The target is a bacterial cupin domain-containing protein with this sequence: MTDPDLAPLDADAVAARLGLVAHPEGGRYRECFRSALRVRGDDGRERSASTAIYYLLAPGQRSAWHRVRADEVWHHYAGGSLRLYRLGMGPAKLGWDCPQAVVPADVWQAAEPETSAVLVGCTVAPGFEFEDFELADPATLSAAFPAEAALIARLS

The starting design is a 93-residue minibinder: MRRKVSKKERKEADKLFNEILKEAEENAGKFTLRELLKLLIRFLKTYEKYGGYRLGMKVLRQLRKVAKKDAGPDYVAHVDRIMENMRREHARQ

Computed backbone of the complex, before any changes:
């Protein structure tokens, strides 16, 4: 059942208004915040204290399987519901009733809109760097999670 | 502090960096975003494991040119942040 206050988004209009660009994992995004405060993690590397993005997925798009070496929180902002998959943790459904979910560091994740375009935010702390990011190799990931092989293939 | 690498490991690292550099030079203007990301991640993993600041920066300057050509200014900014992170690390050694 769709929340009546969550009218379908015009994905292209939202992307234009927010200045979103293509993301290598799929969809469109823009980094809207990067803290000037620096922190040092347990691994000894300095990073910004936190980052935030807008992230937009239209029907037929997906966030491909990836992981990040920092905690990530997904925040539902507008549009339809989102299915967030987290290997080893079970999925979450983001929407009006449950607007945020955590993906702990190093947990493999993927996402797709359920029916219509969805706008979310993603916050990462310590802040996102590509050094912390890994796109899955589907064969390797399927070997590690064989019960999920069809899902892994579909969202790669 | 970086782990000290052997002569054999330095030779392997230089080979890996030069392969990345060659791929970046030969395919500039032709990368998809995923291909560019994969190449950048290969660079980052090589640098994390072996260091090699001087050759690493040379490779990264070429990846910056590729990002400018194939991806746009937001991705150039990502590469610029990686370069700055490397400079900070190097200055502490």
């Amino acid at each position: 059942m769709t929340d009546p206050d969550l009218a379908p988004l015009d994905a292209d209009a939202v992307a234009a208004r927010l200045g979103l660009v293509a993301h290598p994992e799929g969809g469109r995004y823009r980094e809207c915040f990067r803290s000037a405060l620096r922190v040092r993690g347990d691994d000894g590397r300095e990073r910004s204290a936190s980052t935030a993005i807008y992230y937009l997925l239209a029907p037929g798009q997906r966030s491909a399987w990836h992981r990040v070496r920092a905690d990530e929180v997904w925040h539902h902002y507008a549009g339809g519901s989102l299915r967030l998959y987290r290997l080893g943790m079970g999925p979450a459904k983001l929407g009006w009733d449950c607007p945020q979910a955590v993906v702990p560091a190093d947990v493999w994740q993927a996402a797709e809109p359920e029916t219509s375009a969805v706008l979310v935010g993603c916050t990462v702390a310590p802040g996102f760097e590509f050094e912390d990011f890994e796109l899955a190799d589907p064969a390797t990931l399927s070997a590690a999670f064989p019960a999920e092989a069809a899902l892994i293939a579909r969202l790669s | 502090m970086r782990r000290k690498v052997s002569k054999k490991e330095r030779k392997e690292a230089d080979k890996l960096f030069n392969e990345i550099l060659k791929e970046a030079e030969e395919n500039a203007g032709k990368f998809t975003l995923r291909e560019l990301l994969k190449l950048l991640i290969r660079f980052l993993k090589t640098y994390e494991k072996y260091g090699g600041y001087r050759l690493g920066m040379k490779v990264l300057r070429q990846l910056r040119k590729v990002a400018k050509k194939d991806a746009g200014p937001d991705y150039v900014a990502h590469v610029d942040r990686i370069m700055e992170n490397m400079r900070r690390e190097h200055a502490r050694q």

The site centres on a nonpolar patch formed by the target's Pro24, Phe130, Phe133 and Leu135, bordered by strands carrying Val21, Tyr29 and several charged residues. The binder's second helix lays Leu33, Leu37, Leu40, Ile41 and Leu44 across the patch, while its fourth helix runs from the target's Tyr29 toward the charged edge. Every structure and outcome here is computed, with no binding measurement behind it.

What happens in the first trial, when L37G removes a side chain from the second helix? The result is expected to be a far weaker binder than the start. The binder's Leu37 sits among the target's Pro24, Phe130, Phe133 and Leu135, and with glycine there the complex cannot be modelled reliably. Glycine probably leaves a hole in the middle of the interface, and it may also loosen the helix.

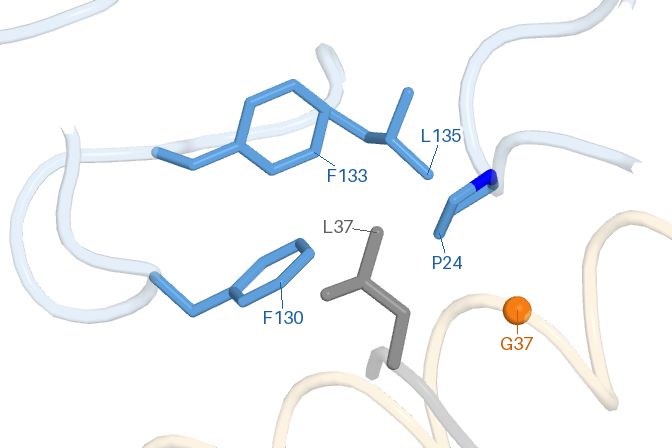
L37G is shown with the target's Pro24, Phe130, Phe133 and Leu135, with the old side chain in gray, the new residue in orange and the target's residues in blue. Each close-up shows one of several predicted models, with close polar atoms joined by dashes; the text follows the consensus of the predictions, so the two can differ.

How does R88Y, on the fourth helix, compare with the start? It is predicted to bind more weakly. The binder's Arg88 lies near the target's Arg38, so removing a positive charge might seem helpful, yet the tyrosine variant finds no dependable placement. The starting contacts do not explain the loss.

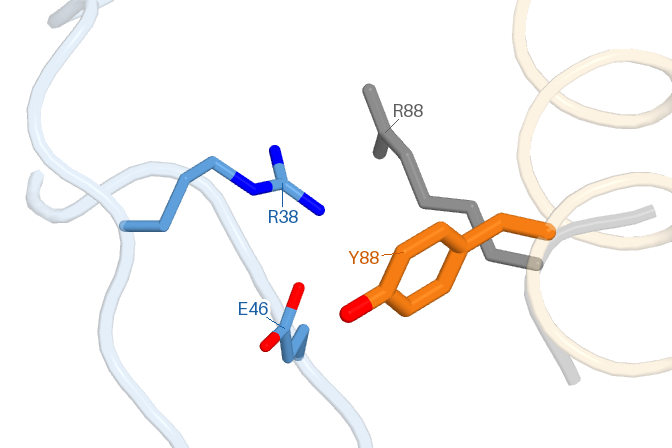
R88Y is shown beside the target's Arg38 and Glu46.

What about R81K, which exchanges one positive side chain for another on the same helix? A much weaker binder is expected. The binder's Arg81 forms a salt bridge with the target's Glu31 and rests against the target's Arg34 despite their like charges. The lysine variant gives no trustworthy structure to inspect, but arginine's longer reach and flat, hydrogen-bonding tip may matter as well as its charge.

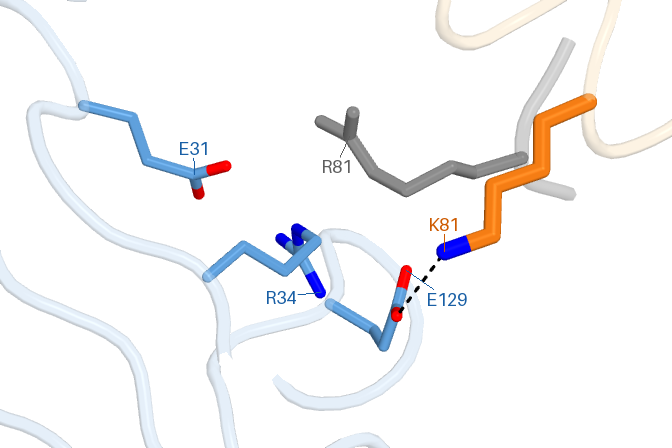
R81K appears with the target's Glu31, Arg34 and Glu129.

Where does R88Q, with a neutral polar side chain, leave the design? This swap is expected to make a far weaker binder, so the start remains the best design so far. The positive charge near the target's Arg38 is again gone, and again the binder's position is uncertain. Both replacements suggest that arginine contributes something that outweighs the nearby repulsion.

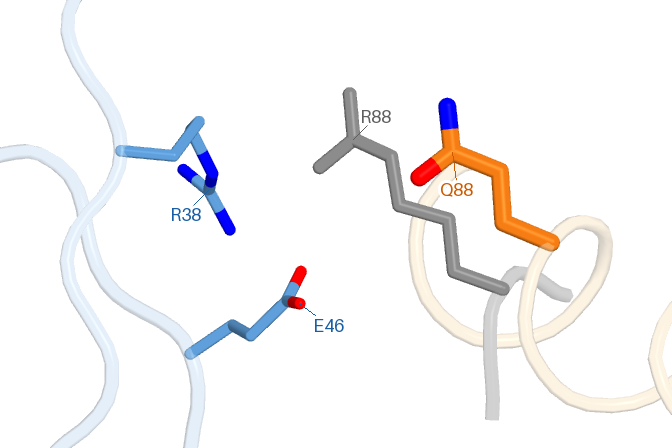
R88Q is drawn near the target's Arg38 and Glu46.

What does D74M do, farther back along the fourth helix? It yields what is expected to be a stronger binder, and it is carried forward. The binder's Asp74 only grazes the target's Val21, whereas methionine lies against Val21, Tyr29 and Arg30. The longer side chain plausibly covers strand surface that aspartate cannot reach. The gain comes even though the binder's Leu37 loses touch with the target's Leu135, and its Arg92 gives up a salt bridge to the target's Glu46.

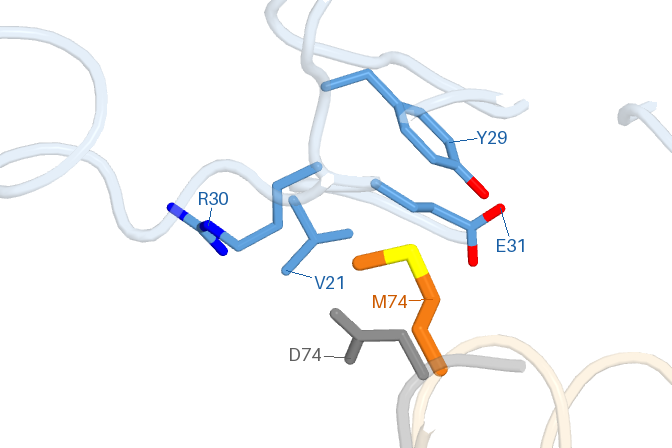
D74M is shown with the target's Val21, Tyr29, Arg30 and Glu31.

How does the design respond to L40H in the second helix? Predicted binding is weaker than for the best design so far. The binder's Leu40 leans on the target's Phe130, while histidine makes no lasting contact. The binder also loses contacts from Ile41 to the target's Phe133 and from His78 to its Phe128, along with a salt bridge that Arg88 by now makes to its Glu46. A polar ring seems a poor substitute for leucine on this oily surface.

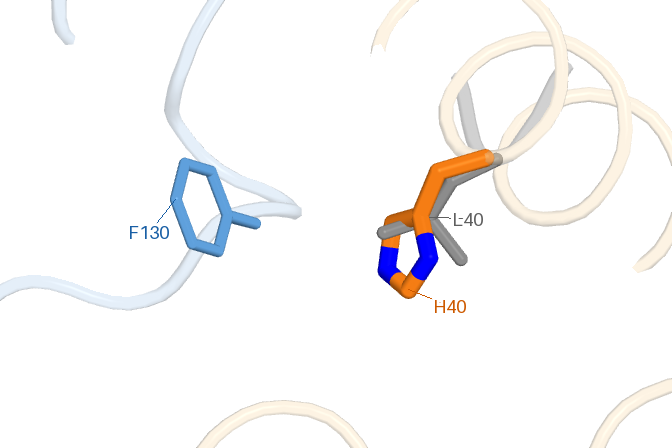
L40H is drawn beside the target's Phe130.

And L44K, one turn along that helix? This variant is also expected to be a weaker binder. The binder's Leu44 touches the target's Phe130 and Glu131, and lysine forms a salt bridge with Glu131 but lets go of Phe130. Elsewhere the binder's Arg92 regains its bridge, while its His78 leaves the target's Phe128 and its Asn85 loses a hydrogen bond to Glu131. The added charge pairs apparently do not repay those losses.

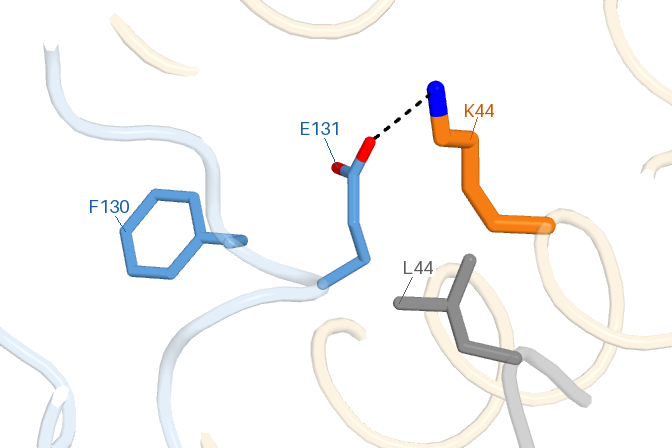
L44K appears with the target's Phe130 and Glu131.

What follows when Y75M replaces a ring on the fourth helix with a flexible chain? A stronger binder is expected, and the swap joins D74M in the best design so far. The binder's Tyr75 hydrogen-bonds to the backbone of the target's Ala22 and contacts Pro24 and Tyr29. Methionine reaches the target's Phe130 instead, and the binder's Lys38 comes to rest on the target's Leu135. Fitting against the central patch may be worth more here than the hydrogen bond.

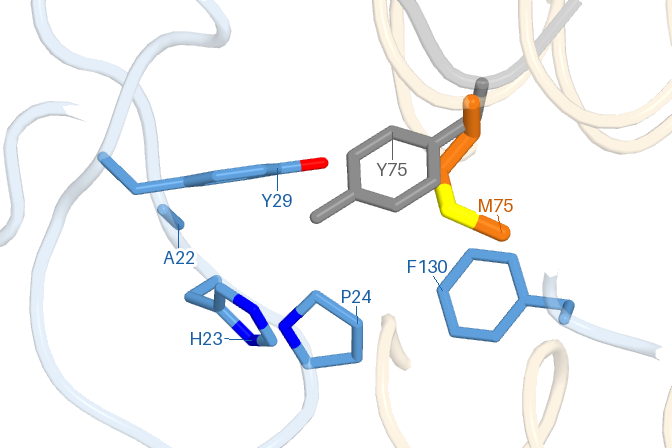
Y75M is shown among the target's Ala22, His23, Pro24, Tyr29 and Phe130.

What comes of I41L, a swap between isomers in the second helix? The design is expected to be a stronger binder, and the leucine is kept. Both side chains meet the target's Phe133, and the binder's Lys45 loses a salt bridge to the target's Glu134, so the contacts offer no clear reason. Leucine's greater liking for helices, or a closer fit to the ring, could be responsible.

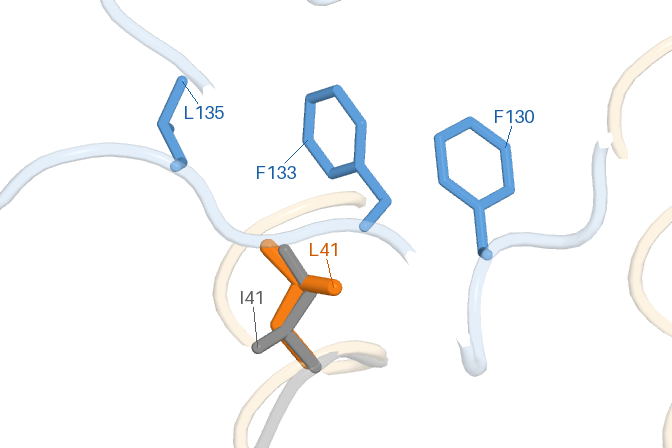
I41L is drawn with the target's Phe130, Phe133 and Leu135.

How does L33W fare near the beginning of that helix? The prediction is a weaker binder. The binder's Leu33 rests on the target's Ala22 and Pro24, while tryptophan covers His23, Pro24 and Glu25. The binder's Arg34 gains a salt bridge to that glutamate, and its Met74 trades the target's Arg30 for His23. However, the binder's Leu37 parts from Pro24 and Phe133, which suggests that bulk at the edge disturbs the centre.

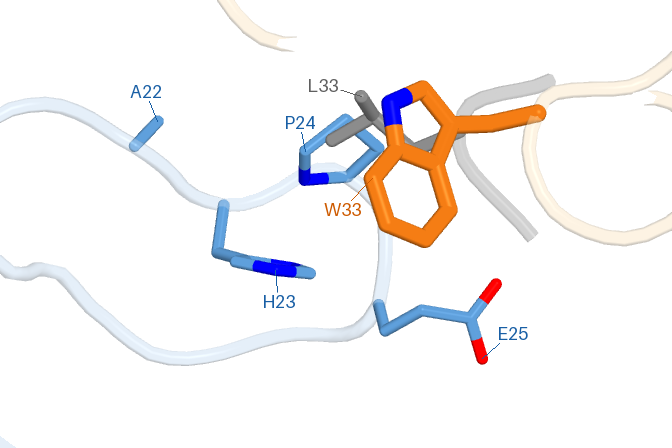
L33W appears beside the target's Ala22, His23, Pro24 and Glu25.

What if M74K places a positive charge against the target's strands? It is expected to bind more weakly than the best design so far. There the binder's Met74 lies on the target's Tyr29 and Arg30, whereas lysine merely brushes these and Val21. Repulsion from Arg30 may keep it from settling.

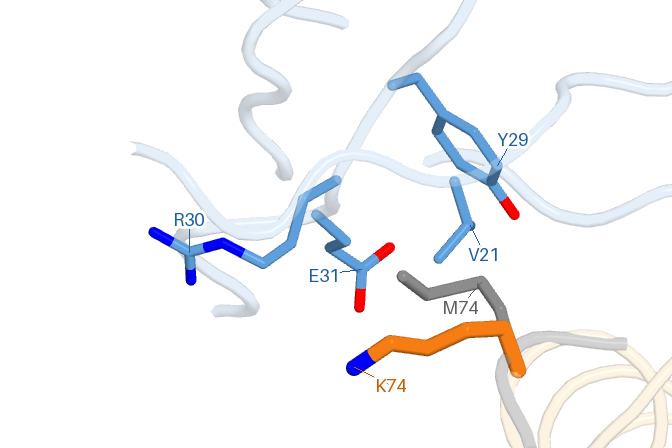
M74K is shown with the target's Val21, Tyr29, Arg30 and Glu31.

What is the effect of K38Y on the second helix? Expected binding is about the same, and Lys38 stays. Lysine and tyrosine both lean on the target's Leu135, so either a long carbon chain or a ring seems able to supply this contact.

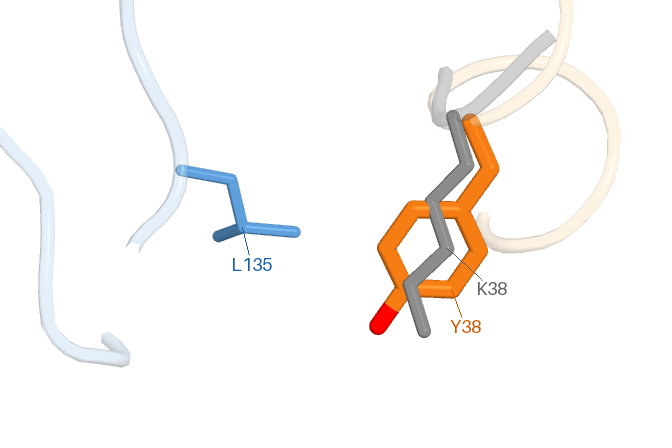
K38Y is drawn next to the target's Leu135.

How does the interface take L37W, which puts a large ring at its centre? The variant is expected to be a much weaker binder. Tryptophan keeps leucine's contacts with the target's Pro24, Phe130 and Phe133 and adds Glu25 and Leu135. Around it, the binder's Leu41 and Ile82 move onto Phe130 as its Met75 and His78 come off, and its Met74 loses the target's Arg30. Taken with the glycine trial, this points to a space sized for leucine, where a bigger residue touches more but upsets its neighbours.

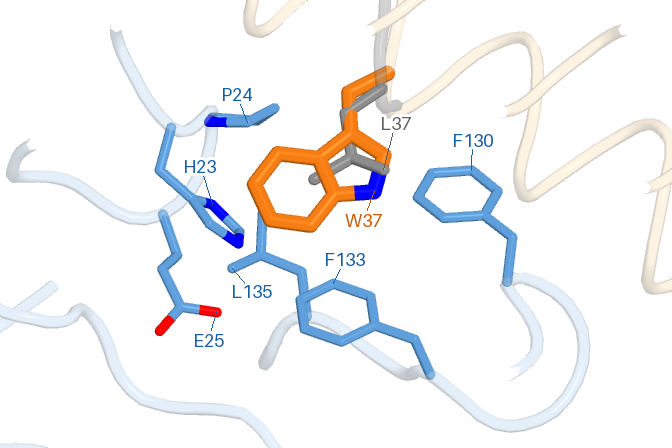
L37W is shown among the target's Pro24, Glu25, Phe130, Phe133 and Leu135.

What does I82Y bring to the fourth helix? A far weaker binder is predicted. Isoleucine and tyrosine both touch the target's Glu131, but the binder's Asn85 loses its hydrogen bond to that residue, while its Met74 picks up the target's Glu31. The ring may crowd the area, though these small shifts hardly account for so large a drop.

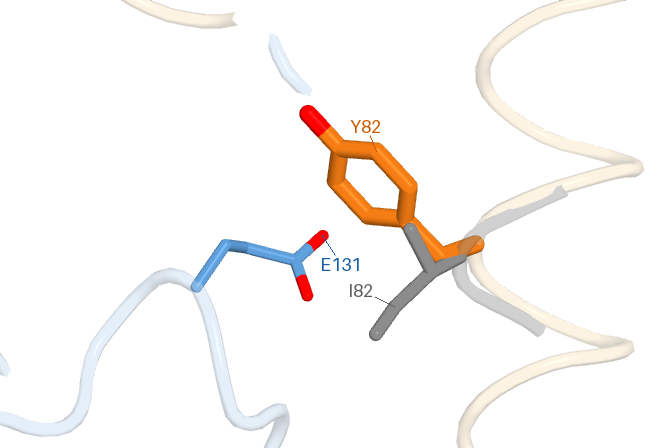
I82Y appears with the target's Glu131.

What happens when M74E presents a negative charge to the strands? Predicted binding is essentially unchanged, and methionine is retained. Glutamate rests on the target's Val21 instead of Tyr29 and Arg30. Since aspartate and lysine both rank below methionine, the position seems to call for reach without positive charge, and it need not be nonpolar.

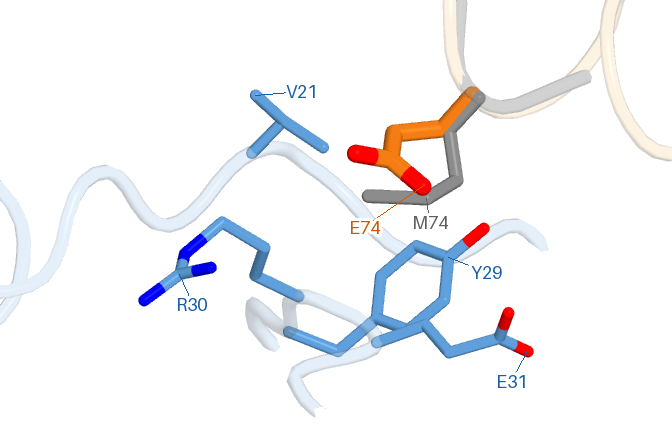
M74E is drawn with the target's Val21, Tyr29, Arg30 and Glu31.

How does R34T, on the second helix, compare? It is expected to be neither a stronger nor a weaker binder, and it is not adopted. The binder's Arg34 sits near the positive charge of the target's Arg62, while threonine hydrogen-bonds to the backbone of the target's Pro24. Any benefit may be offset by threonine's poorer suitability for a helix.

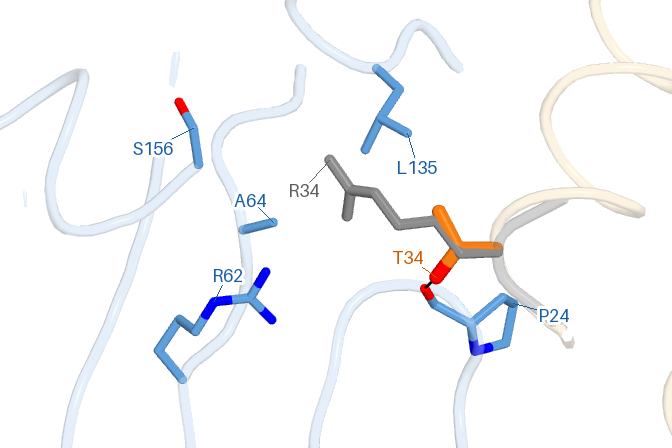
R34T is shown with the target's Pro24, Arg62, Ala64, Leu135 and Ser156.

The best design overall carries I41L/D74M/Y75M. It has a confidently modelled interface and is expected to be a far stronger binder than the start. Its sequence is: MRRKVSKKERKEADKLFNEILKEAEENAGKFTLRELLKLLLRFLKTYEKYGGYRLGMKVLRQLRKVAKKDAGPMMVAHVDRIMENMRREHARQ

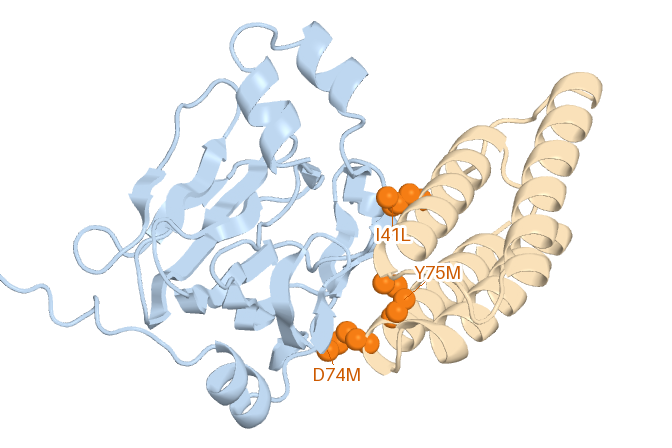
The whole final complex has the target in pale blue and the binder in pale orange, with the I41L/D74M/Y75M side chains as orange spheres.

Against this target, the predictions favor medium-sized nonpolar side chains over Pro24, Phe130 and Phe133. That means leucine at binder positions 33, 37, 40, 41 and 44, with methionine at 75. Position 74 does best with methionine or glutamate reaching the target's strands, while positions 34 and 38 tolerate the alternatives tried.

Along the polar edge, the predictions favor keeping the binder's Arg81 and Arg88, which in the final model pair with the target's Glu129 and Glu46, respectively, despite nearby positive charges. They also favor Ile82, with the binder's Asn85 hydrogen-bonded to the target's Glu131. The swaps to avoid are those that empty position 37, put large rings at 33, 37 or 82, bring polar groups to 40 or 44, or place a positive charge at 74.